User: The target is a DUF2653 family protein from Bacillales, possibly a single domain of it: MAIICEDDIINAICLSQAYHNNVALEQVEVELGYDEEQYSAEVFLPGKSIMLDAGDMVGALRMWVKEQMHMDPFASRIQLQFNENDGIYATVES

The starting design is an 81-residue minibinder: NSKSGFLESYEKMSISEVISDILKAIKAIIKDIEEILKSGKEEPTKEEIVQVLGLIAYLEFFIEVLKEKIEKEFEEEEGNQ

Predicted complex (target, then binder):
């Protein structure tokens, strides 16, 4: 089992959103959220912002798993987690 | 490990490799849906929904990558004629 820390979740979303919106990576800012029911990410882009749900976040993390962790993005189980000490993180299990 | 390494990796993928990833994503979605249906539950769990939505988001990304690569191929073909 591997761990994706909060900063790397933010990095994964920044990378996928920069590509999707055809903007430079430094133009993307991400804030993660958790309200005891739902995970979310607010993405700030030039002239707009969008909200991503947990599914969108896991999708970005599958790309991260493939490219940065060199793990199978389809066989891996990616679960968003929260605790008070580590904040938002993800577990990756093959 | 730079952000440029991440972007270079998928930019270097062939059209065939992108199609293969799209197919694998579709197969994974079908498998997850079949497991939900086999469970006999009336509704999927929140976690099951998130896993399927994550695969759909992955699929959407690679469909866009495929479209971009095909468009680039047509542009290069016109420029060479």
């Amino acid at each position: 089992m591997a761990i994706i820390c909060e900063d790397d979740i933010i990095n994964a979303i920044c990378l996928s959103q920069a590509y999707h919106n055809n903007v430079a990576l430094e133009q993307v800012e991400v804030e993660l959220g958790y309200d005891e029911e739902q995970y979310s990410a607010e993405v700030f882009l030039p002239g707009k912002s969008i909200m991503l749900d947990a599914g969108d976040m896991v999708g970005a993390l599958r790309m991260w798993v493939k490219e940065q962790m060199h793990m199978d993005p389809f066989a891996s189980r990616i679960q968003l987690q929260f605790n008070e000490n580590d904040g938002i993180y993800a577990t990756v299990e093959s | 490990n730079s952000k440029s390494g991440f972007l270079e990796s998928y930019e270097k993928m062939s059209i065939s490799e992108v199609i293969s990833d799209i197919l694998k994503a579709i197969k994974a979605i079908i498998k997850d849906i079949e497991e939900i249906l086999k469970s006999g539950k009336e509704e999927p769990t929140k976690e099951e929904i998130v896993q399927v939505l994550g695969l759909i988001a992955y699929l959407e990304f690679f469909i866009e990558v495929l479209k971009e690569k095909i468009e680039k191929e047509f542009e290069e073909e016109e420029g060479n004629q």

How does it sit on the target?

Advisor: Every structure and binding effect here is computed by a model, and none is measured. The binder's third helix runs along the target, with Gln51, Leu55 and Tyr58 against target Arg62, and Phe61 and Val65 against target Tyr19. Its second helix covers target Phe74 in a loop, while its first reaches target Leu15, Tyr19, Met63 and Glu67.

User: Binder Glu68, in the third helix, hydrogen-bonds to target Tyr19. What does E68K do?

Advisor: The design ranks about level with the start, which remains the template. Lysine rests against Tyr19 and bonds to its backbone, so one contact seems to replace another.

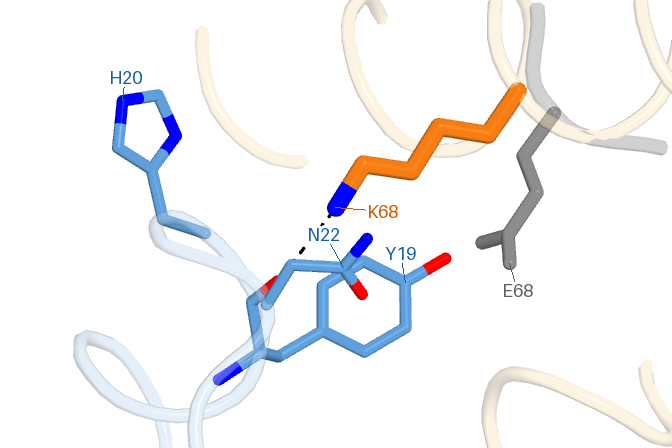
E68K beside target Tyr19, His20 and Asn22, with the old side chain gray, the new one orange and target residues blue. Only one of the repeated predictions is pictured each time, with dashes for its possible hydrogen bonds; the text follows the consensus of the predictions, so the two can differ.

User: Binder Val50, in the same helix, lies against target Ala54. What about V50P?

Advisor: That is a predicted loss. Proline still meets Ala54, and the backbone of binder Gln51 gains a hydrogen bond to target Arg62. The cost may come from proline's rigid ring and missing amide hydrogen, which suit helices poorly.

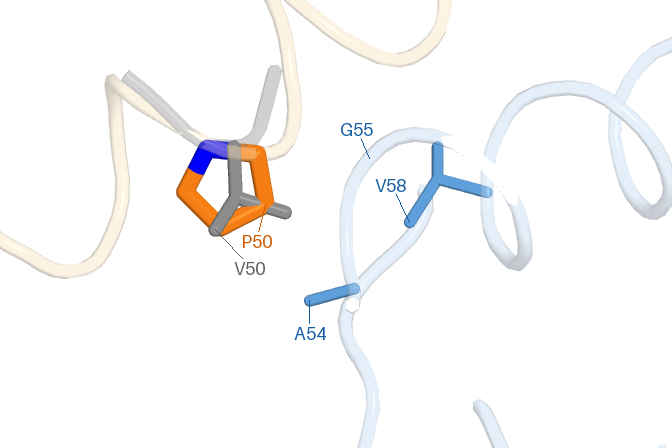
V50P with target Ala54, Gly55 and Val58.

User: One turn along, binder Gly54 only grazes target Gly55, Val58, Gly59 and Arg62. How does G54S fare?

Advisor: It brings a large predicted gain and becomes the template. Serine nestles against Gly55, Val58 and Arg62 and hydrogen-bonds to the arginine. It probably fills a small gap while giving that charged side chain a polar partner.

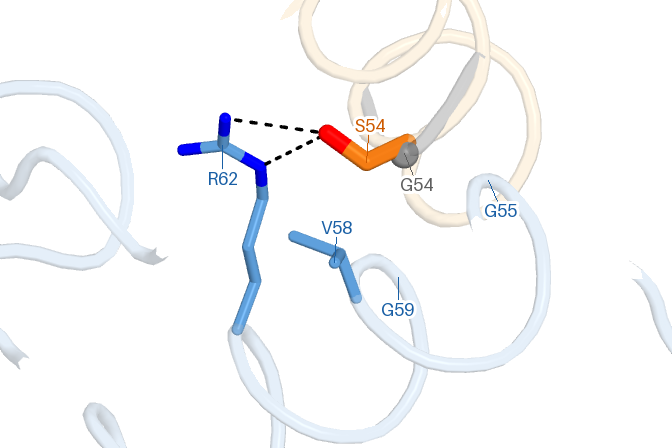
G54S among target Gly55, Val58, Gly59 and Arg62.

User: Binder Glu64, also in the third helix, has no steady contact with the target. And with E64R?

Advisor: This design ranks far worse. The binder shifts, the arginine only brushes target Ala24 and Leu25, and binder Glu68 loses its hydrogen bond to target Tyr19. The loss may reflect the altered pose more than the arginine's own contacts.

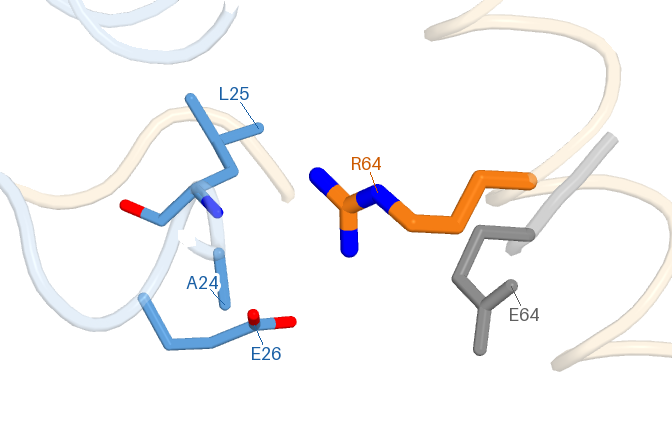
E64R near target Ala24, Leu25 and Glu26, with the old binder laid onto the new pose.

User: In the second helix, binder Asp21 forms a salt bridge with target Lys66 and touches Phe74. What happens with D21M?

Advisor: It ranks better, so the template now carries both G54S and D21M. Methionine lies against Lys66 and Phe74. Elsewhere, binder Tyr10 picks up target Met63 and binder Glu47 meets target Gln79, while binder Ser9 loses its hydrogen bond to target Glu67. Covering an aromatic ring and lysine's hydrocarbon stem may be worth more than an exposed salt bridge.

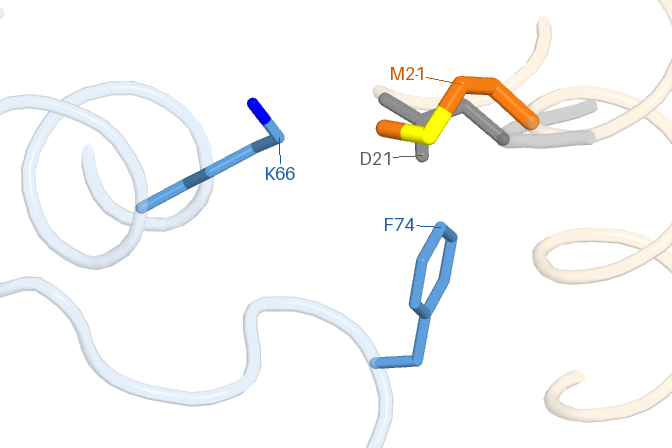
D21M with target Lys66 and Phe74.

User: Binder Glu64 still lacks a steady partner. What does E64R do on this template?

Advisor: Here the ranking hardly moves, and the template stays. Arginine leans on target His20 and bonds to its backbone, and the Ser9 bond to target Glu67 returns. Methionine 21 may help the binder hold its pose, but arginine offers no predicted gain in either setting.

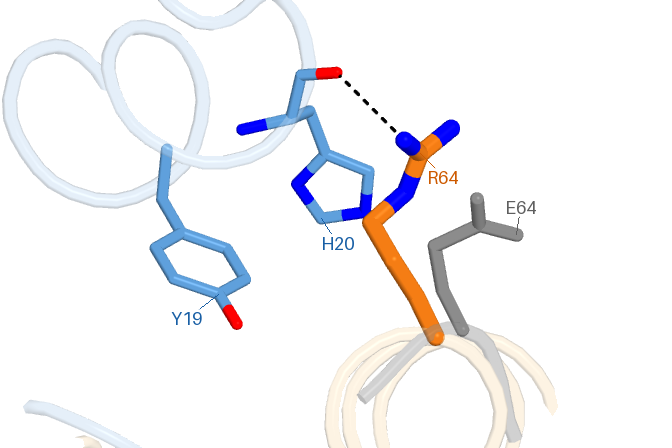
E64R beside target Tyr19 and His20.

User: Binder Leu7, in the first helix, rests on target Tyr19. How about L7F?

Advisor: Predicted binding is essentially unchanged. The ring keeps Tyr19 and also reaches target Leu15 and Met63, so leucine may already supply what this nonpolar patch needs.

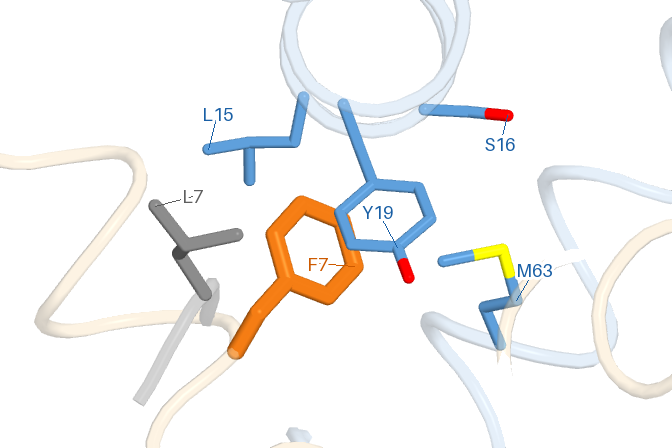
L7F with target Leu15, Ser16, Tyr19 and Met63.

User: Binder Ala57, in the third helix, just skims target Gly55, Asp56 and Gly59. What comes of A57V?

Advisor: It ties with the template, roughly. Valine sits against Asp56 and Gly59, binder Val50 reaches target Val58, and the Ser9 bond reappears. Valine's weaker preference for helices might offset the added contact.

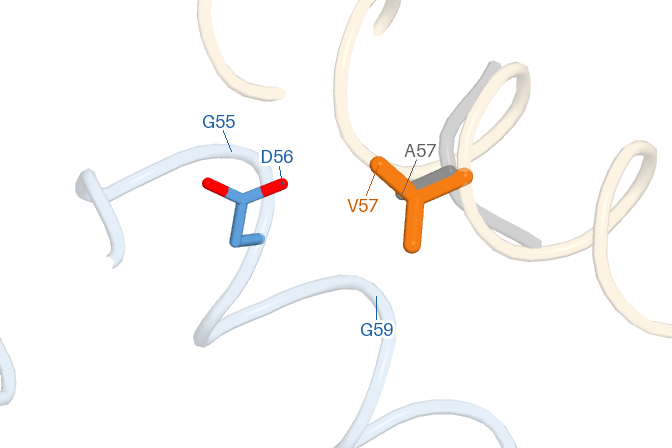
A57V facing target Gly55, Asp56 and Gly59.

User: Binder Glu8, in the first helix, makes no lasting target contact. What about E8K?

Advisor: The ranking holds steady. Lysine finds no partner either, which likely explains why reversing the charge matters so little.

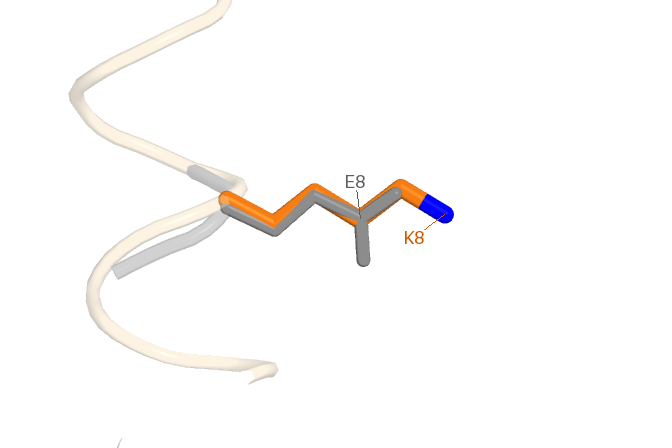
E8K, with no target residue close enough to draw.

User: Binder Ser54 touches target Gly55 and Val58 and hydrogen-bonds to Arg62. What does S54N do?

Advisor: The predicted loss is large, and the model can no longer place the binder with confidence. Asparagine can form hydrogen bonds too, but it is probably too bulky for this close approach to the target helix.

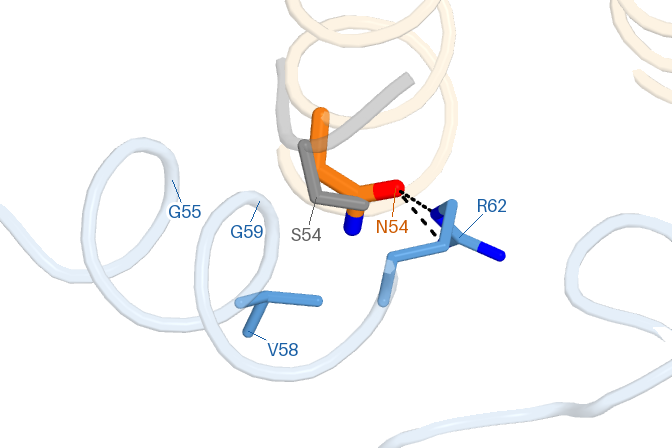
S54N with target Gly55, Val58, Gly59 and Arg62.

User: And S54L, replacing that same serine and its bond to target Arg62?

Advisor: It ranks far worse than the template, again without a reliable pose. Both a polar and a nonpolar larger residue fare badly where glycine is tolerated, which points to size as the limit. Serine stays.

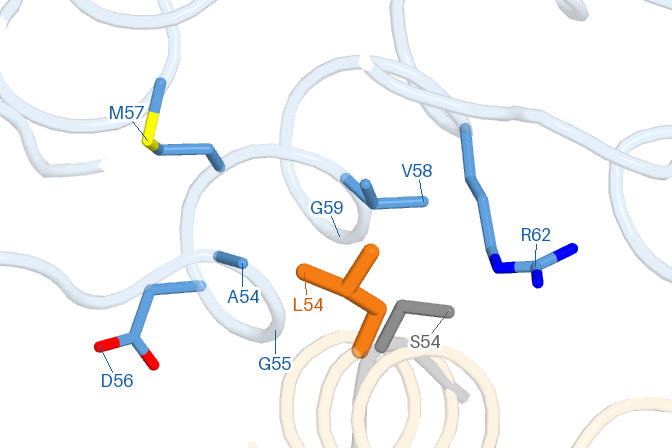
S54L laid onto the earlier design's pose, near target Gly55, Val58, Gly59 and Arg62.

User: Binder Ala25, in the second helix, sits against target Phe74. How does A25V compare?

Advisor: It gives a predicted loss. Valine still touches Phe74, and the Ser9 bond returns, so the contacts alone don't explain it. A branched side chain may crowd the ring or fit the helix less well.

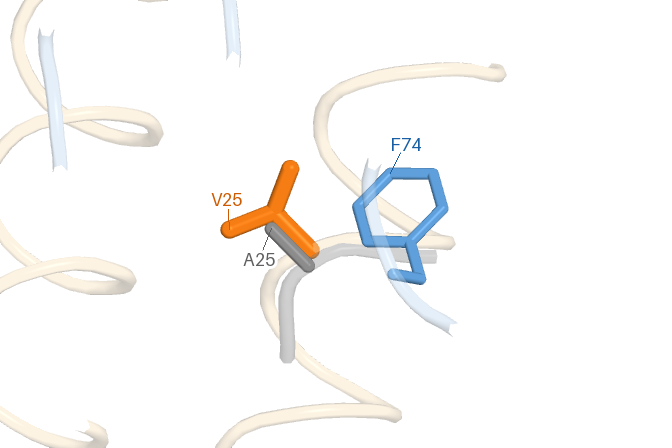
A25V against target Phe74.

User: Binder Ser2, in the opening loop, has no regular contact with the target. What about S2N?

Advisor: There is no real change in rank. Asparagine makes only glancing contact with target Gln68, probably too little to matter.

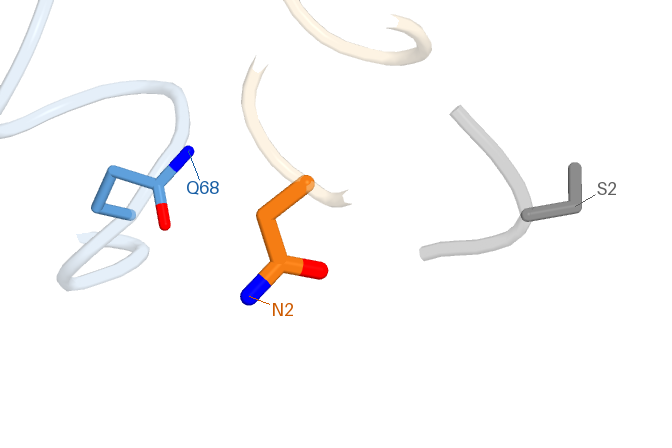
S2N near target Gln68, with the old binder laid onto the new pose.

User: Binder Lys46, early in the third helix, hydrogen-bonds to the backbone of target Glu37. What follows from K46Q?

Advisor: The design ranks about the same. Glutamine keeps no steady contact, suggesting that this peripheral bond contributes little.

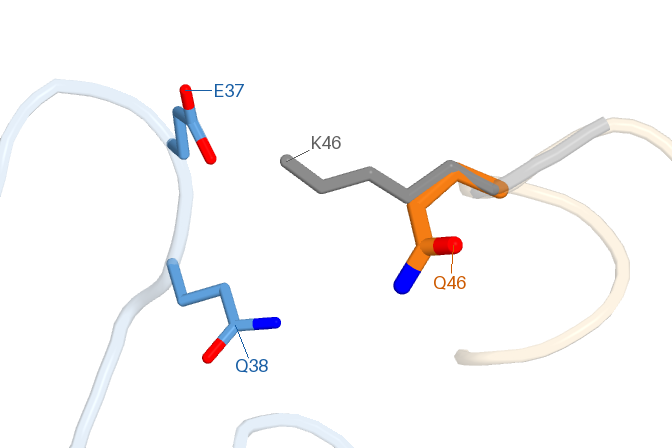
K46Q with target Glu37 and Gln38.

User: Farther along that helix, binder Val65 leans on target Tyr19. And V65M?

Advisor: The result is neutral. Methionine covers the same tyrosine, so either nonpolar side chain appears to serve.

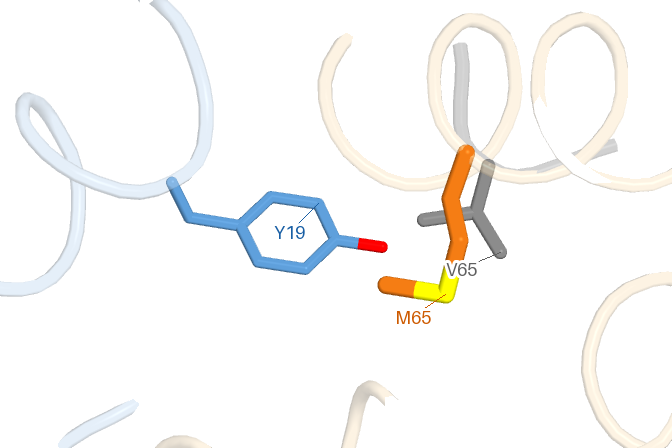
V65M beside target Tyr19.

User: Binder Gln51 hydrogen-bonds to target Arg62 and the backbone of Ile78. What does Q51D do?

Advisor: It comes out about even with the template. Aspartate forms a salt bridge with Arg62, but the Ile78 bond goes, as does binder Glu47's contact with target Gln79. These changes plausibly cancel.

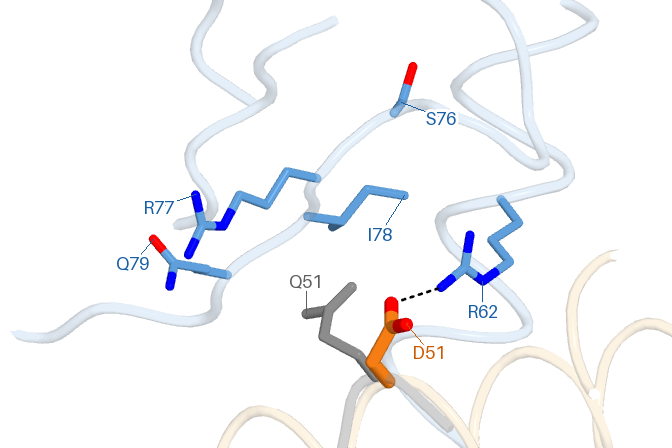
Q51D with target Arg62, Ile78 and Gln79.

User: Which design is best overall?

Advisor: The one carrying G54S and D21M, which ranks far better than the start and has a confidently predicted interface: NSKSGFLESYEKMSISEVISMILKAIKAIIKDIEEILKSGKEEPTKEEIVQVLSLIAYLEFFIEVLKEKIEKEFEEEEGNQ

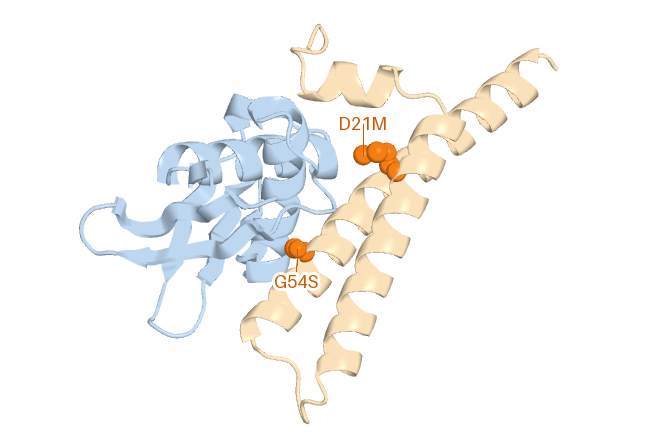
The final complex, with the target pale blue, the binder pale orange and the side chains that differ from the start as orange spheres.

User: So what does this target want from a binder?

Advisor: The predictions favor a small polar residue at binder position 54, where serine fits against the target helix and bonds to Arg62. Around target Phe74, they favor methionine over aspartate at binder position 21 and alanine over valine at 25.

Binder Leu55 and Tyr58 also cover target Arg62, while Phe6, Tyr10 and Phe61 cover the patch formed by target Leu15, Tyr19 and Met63, though no substitution tests these five. Binder positions 7 and 65 accept either nonpolar residue tried, and 51 takes glutamine or aspartate as a partner for Arg62.

The predictions argue against asparagine or leucine at 54, proline at 50 and valine at 25, and arginine at 64 is neutral at best. Swapping polar residues at the edges yields no predicted gain.